Client: The target is a cupin domain-containing protein from Planctomycetia: MQEAIKVSLVRCATMPLKRSEMASATLLPAAIAEKTIATVQQKLNANEAKGLHLAAAHPEHGQVTYLQEVTEGGFFVYVGEPDALQEYWFGVGDWVAFNDDAGSGHASKIGPDGCTRTFRMLRGHLS

The starting minibinder is: SDEEEDRRPLVAIVEPGDEERIRAEIRRLRRRYAVAEGAERRRLRRRIRRLVLLLVMLEEGGN

A model of the two together, with the target as the first chain:
């Protein structure tokens, strides 16, 4: 019997406007394994920032979800209204997924200690 | 086989700055692909496709 993994989910809200929002999902480890197209261990420099952008659909695979598990350091994610973004922190042991492939997108900033994360591209959207 | 290997999940370790190195390699391989034939052309197409998949993950992956 597998234990479900709790995941923060950055998705495009449908109402009232298309904005990225923070939601939640759960995943079984077997579902992750089944859906995984690619896995990367990614090391990122401290304090690097990226402005609003989308978690785009893949040209070949269509709708995808970008799943990340933080293993060292951490990073910030910013969602919501472009002039009043809400900030969320993800650190060691946290899982966050992105499928906001439309709308205003999300922004990010790597924490002061850098970030290492296991980064997977999964088939389809989480809900 | 080459087709089976192409369908297996890509596993890689990526450090800061590797994106530029990957882009340069794709450009180099595309130049070779433009003049390649037969088996070499198929091998180059496969390698380019895997590197492009990796770049898409790194650039579009919800950072």

Consultant: All structures and binding outcomes here are computed, with nothing measured at the bench.

Client: What do the binder swaps P9->E and E59->L do?

Consultant: Predicted binding is essentially unchanged, so the starting design remains the incumbent. Loop residue P9 only grazes target I37, whereas E9 rests against target T36 and A38 and hydrogen-bonds to T39. Position 59 bonds to target K50 through its backbone, which leucine preserves. The added contacts bring the pair no net gain.

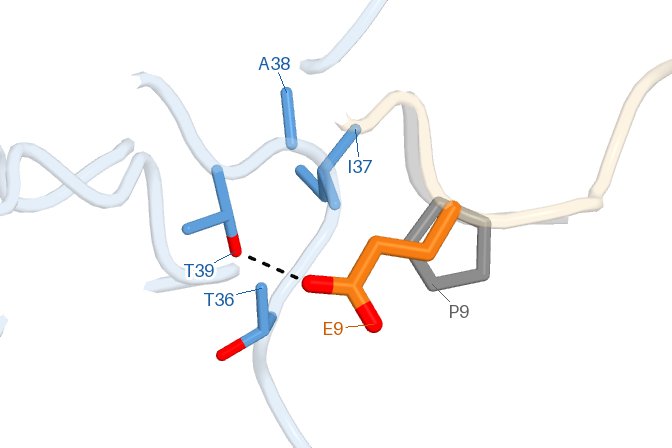
P9->E beside target T36, I37, A38 and T39, with the old side chain gray, the new one orange and target residues blue. These views use one predicted model apiece and draw its polar contacts as dashes; only those that persist from model to model count as bonds in the text.

Client: And L10->F with M57->Q?

Consultant: This candidate ranks lower. In the incumbent, strand residue L10 touches target A38 and pairs backbones with T39, while helix residue M57 nestles among target A38, V40, F119, R120 and M121. The candidate cannot be placed reliably. Polar glutamine may suit that largely hydrophobic patch poorly, but either swap could be responsible.

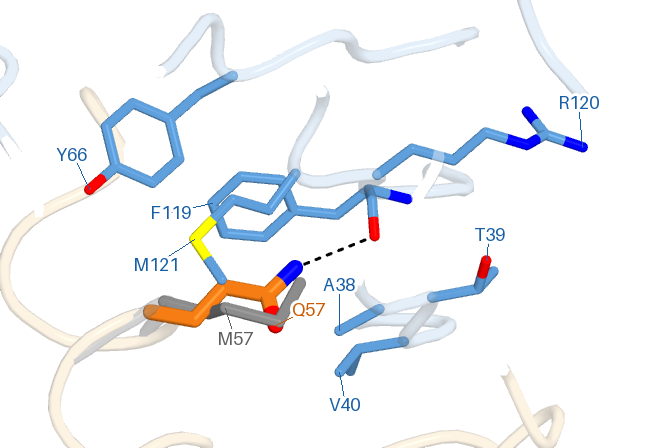
M57->Q among target A38, V40, F119, R120 and M121.

Client: What about I13->S?

Consultant: Predicted affinity increases, and S13 joins the incumbent. Both isoleucine and serine at this strand position merely brush target Q41, so the contacts don't explain the gain.

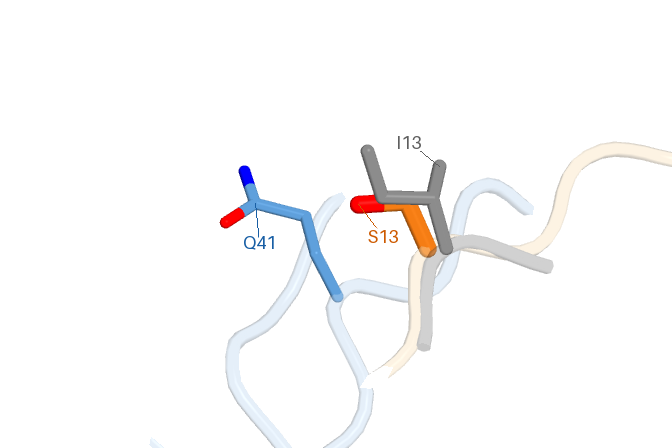
I13->S next to target Q41.

Client: How does P16->L with G61->Y fare?

Consultant: It is expected to be a much weaker binder. Binder P16 lies against target K43 and N45, and G61 lightly touches target Y66, Q68, R117 and F119. The candidate's placement is uncertain. Losing proline's rigidity or crowding the glycine site could each hurt these loops.

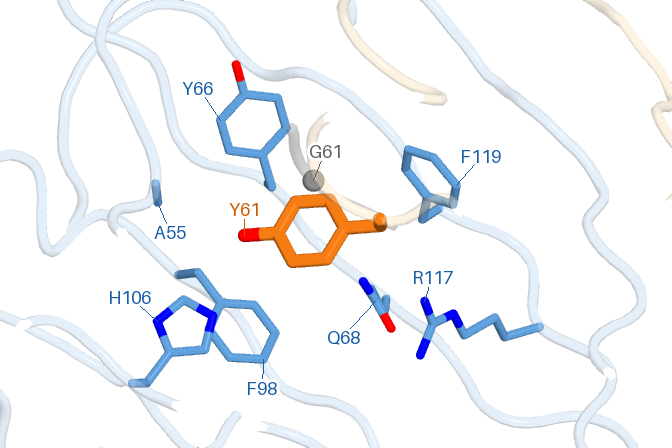
G61->Y near target Y66, Q68, R117 and F119.

Client: Suppose the binder takes V11->E and E60->D?

Consultant: Predicted binding is improved, and both swaps carry forward. Strand position 11 hardly meets target T39 either way. Binder E60 skims target K50, H53, L54, A56 and Y66, while the shorter D60 settles against Y66. In the binder's tail, G62 gains a backbone hydrogen bond to target K50, and N63 bonds to target H53 and touches F98. The tail may sit better, though neither swap can be credited alone.

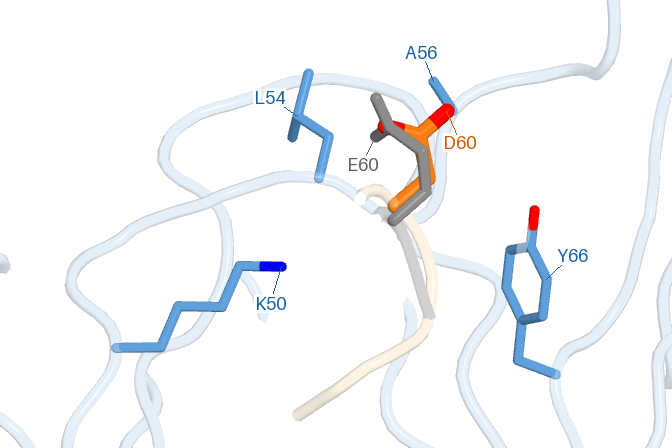
E60->D with target K50, L54, A56 and Y66.

Client: What happens with A12->S?

Consultant: Predicted affinity falls. Either residue makes backbone hydrogen bonds with target T39 and Q41, pairing the binder's strand with the target's. Those contacts leave the loss unexplained, though a polar side chain may be unwelcome here.

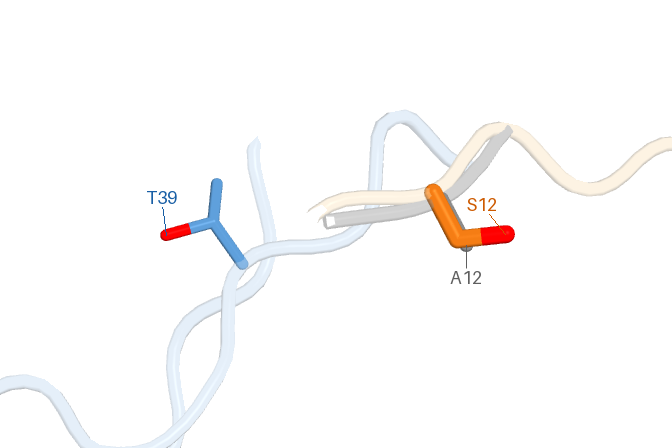
A12->S beside target T39.

Client: And P16->M?

Consultant: That ranks far lower. Proline lies against target K43, L44 and N45, and methionine trades them for E48. Binder L53 gains target I37, but L54 loses target V40 and N63 loses target F98. Proline's ring probably holds the loop in a shape that fits just beyond the paired strands.

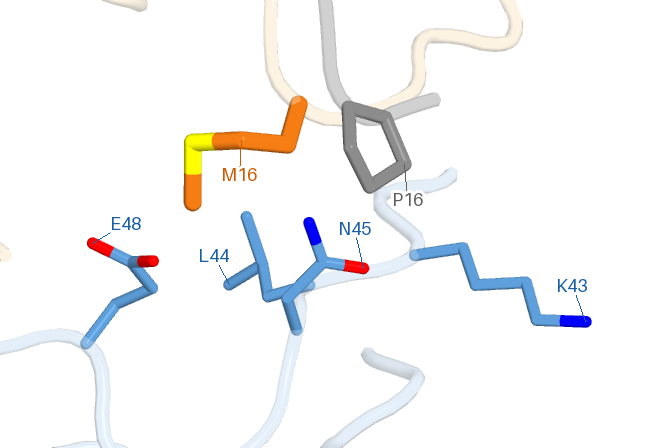
P16->M with target K43, L44, N45 and E48.

Client: What of P9->E together with D60->N?

Consultant: Predicted binding is sharply reduced. E9 again touches target T36 and hydrogen-bonds to T39, and N60 keeps aspartate's contact with target Y66 while dropping its charge. However, binder L54 leaves target V40, and N63 leaves target H53 and F98. This candidate alone cannot apportion the blame.

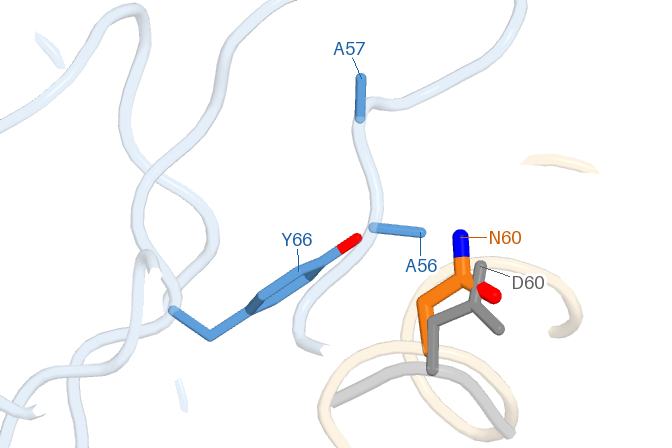
D60->N near target A56, A57 and Y66.

Client: And P9->E by itself?

Consultant: Predicted affinity decreases. Glutamate replaces proline's faint contacts with packing against target T36 and a hydrogen bond to T39, but binder G62 loses its bond to target K50. Proline's backbone restraint may be worth more than the added bond. The drop is smaller than with D60->N included, suggesting that asparagine adds harm in that pairing.

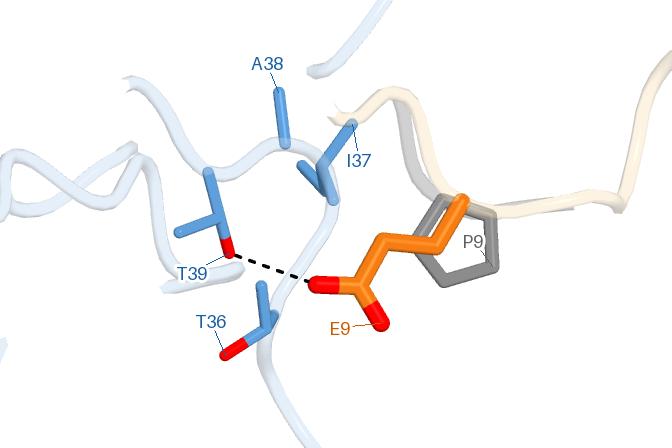
P9->E alongside target T36, I37, A38 and T39.

Client: How about M57->L?

Consultant: The candidate is expected to be a far weaker binder. Leucine keeps target V40, F119 and M121 and adds Y66, but gives up A38 and R120. Elsewhere, contacts with target I37 and Q42 appear, and the bond to target H53 goes. Hydrophobicity alone seems insufficient: this patch probably prefers methionine's longer, flexible, unbranched chain.

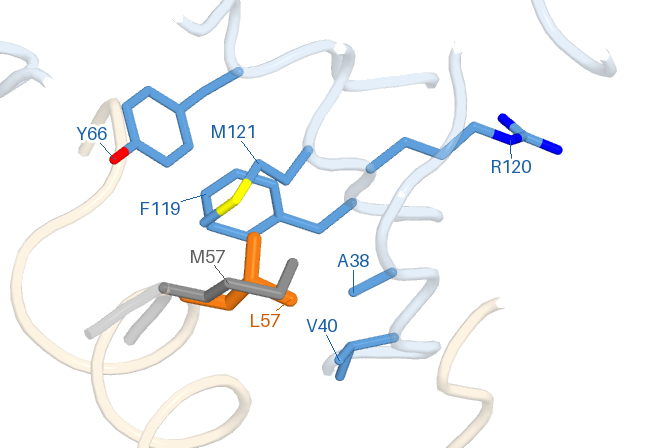
M57->L among target A38, V40, Y66, F119, R120 and M121.

Client: What does P16->H give?

Consultant: Predicted affinity falls steeply. Like methionine, histidine abandons target K43, L44 and N45 for E48, here with a hydrogen bond. Binder N63 gains a bond to target R117 but loses H53, F98 and H106. Again, reaching E48 appears a poor substitute for proline's fit.

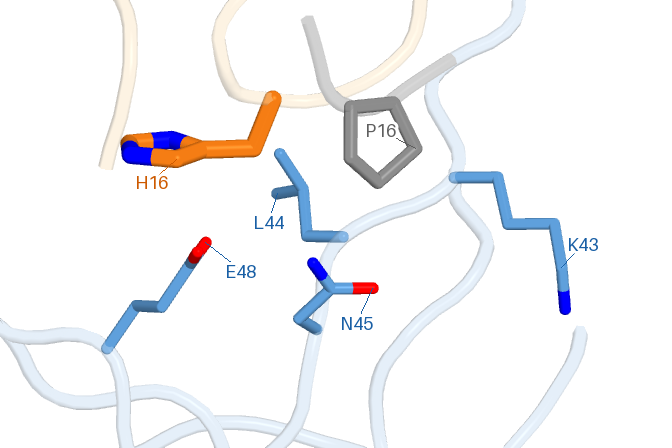
P16->H with target K43, L44, N45 and E48.

Client: And D60->G?

Consultant: It ranks about level, so the incumbent keeps D60. Glycine loses target Y66 and only brushes L54, A55 and A56. The backbone bond to target Q68 passes from binder G61 to G62, and the tail lets go of target K50 and F98. The aspartate side chain therefore looks dispensable.

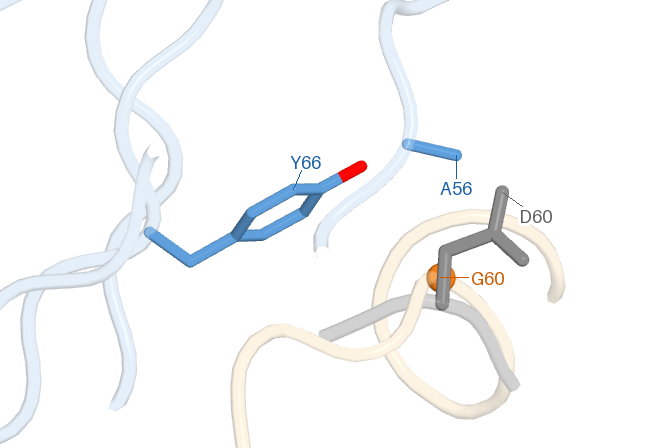
D60->G near target A56 and Y66.

Client: Where does P9->L land?

Consultant: It ranks much lower. Proline grazes target T36 and I37, while leucine finds no lasting contact, and binder N63 loses target H53 and F98. Since both lone swaps here hurt, proline may matter by shaping the entry to the binder's strand.

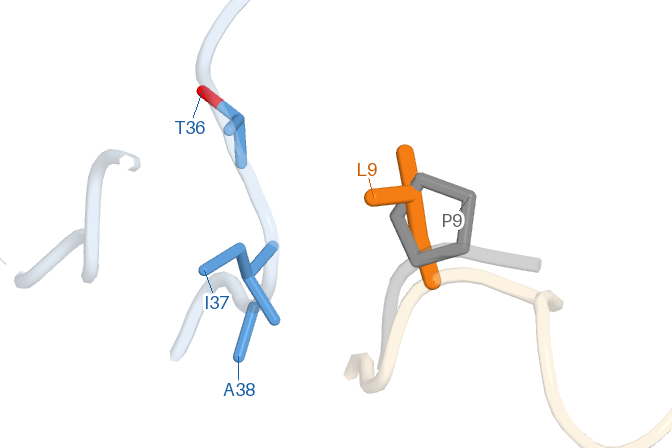
P9->L beside target T36, I37 and A38.

Client: What about S13->L with E15->M?

Consultant: Predicted binding is greatly reduced. L13 presses against target Q41 and M15 against target K43, where their predecessors scarcely reach. Meanwhile, binder L54 loses target V40, and N63 loses its bonds to target H53 and H106. Greasy side chains may be poor partners for these polar residues, though the swaps' effects cannot be separated.

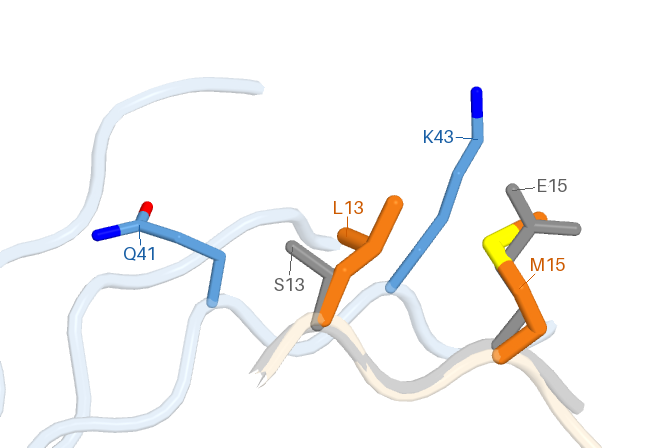
S13->L and E15->M with target Q41 and K43.

Client: And A12->Q?

Consultant: Predicted affinity decreases sharply. The backbone bonds to target T39 and Q41 persist, but binder L54 loses target V40 and G62 loses target K50. Taken with serine, this suggests that the position favors a small, nonpolar side chain.

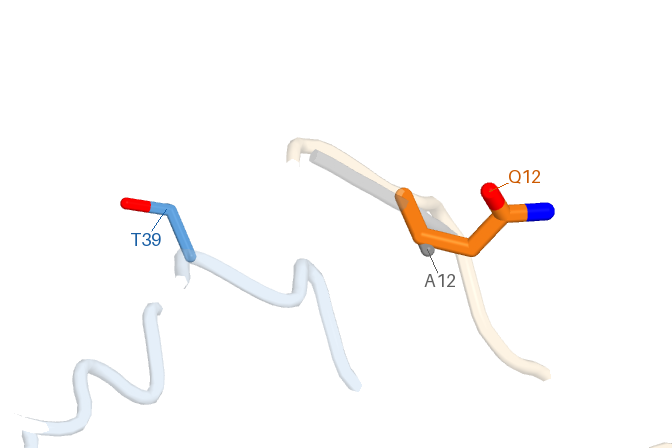
A12->Q next to target T39.

Client: How does L10->Q do?

Consultant: A much weaker binder is expected. Glutamine retains leucine's backbone bonds to target I37 and T39 and its contact with A38, although binder G62 loses target K50. The contacts explain little, but placing an amide against alanine's methyl group plausibly costs hydration without repaying it.

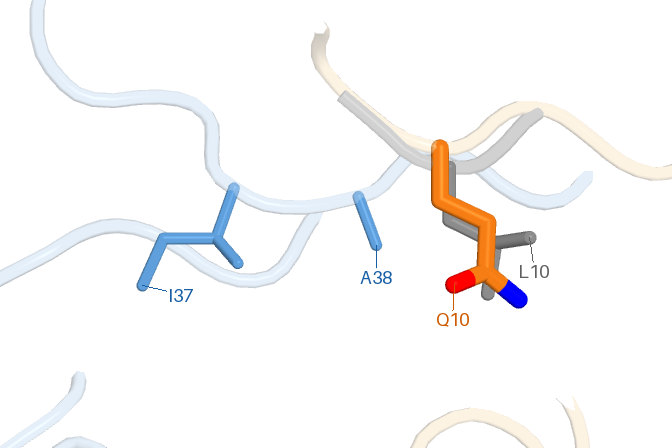
L10->Q beside target I37 and A38.

Client: What happens with V56->F?

Consultant: Predicted affinity rises substantially, making this the incumbent. Valine, on the binder's helix, touches target H58, and phenylalanine spans both H58 and P59. Binder D60 gains a backbone bond with target A56, and V14 gains contact with target Q42. Binder L53 releases target H58, while G62 leaves target K50 and takes over the Q68 bond from G61. The broad aromatic face probably suits the histidine and proline rings of this target loop.

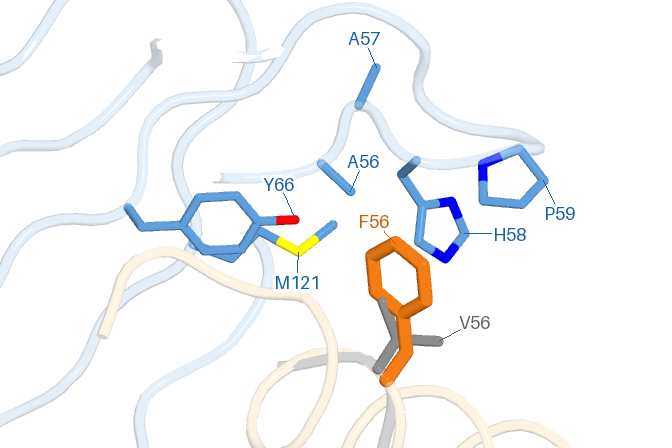
V56->F with target A56, A57, H58, P59, Y66 and M121.

Client: Which design is best overall?

Consultant: The one carrying V11->E, I13->S, V56->F and E60->D, which ranks far above the start and has a confidently predicted interface: SDEEEDRRPLEASVEPGDEERIRAEIRRLRRRYAVAEGAERRRLRRRIRRLVLLLFMLEDGGN

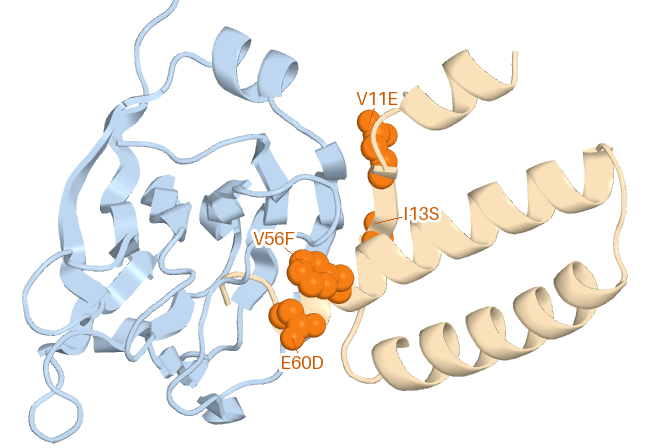
The whole final complex, with the target pale blue, the binder pale orange and side chains that differ from the start as orange spheres.

Client: So what does this target want from a binder?

Consultant: The predictions favor a binder strand whose L10, A12 and V14 pair backbones with target I37, T39, Q41 and K43. They prefer hydrophobic leucine at 10, small alanine at 12 and serine over isoleucine at 13, with prolines at 9 and 16 flanking the strand.

On the binder's helix, they favor aromatic F56 against target H58 and P59, and flexible M57 in the patch around target V40, F119 and M121. Binder L53 and L54 add hydrophobic contacts, and R49 forms a salt bridge with target E60, though no swap tests these. Binder E59, D60 and G62 bond through their backbones, and N63 bonds to target S108 and R117.

The predictions argue against replacing either proline, putting polar side chains at 10 or 12, exchanging M57 for leucine, or making 13 and 15 hydrophobic together. An added contact alone is no assurance of better predicted binding.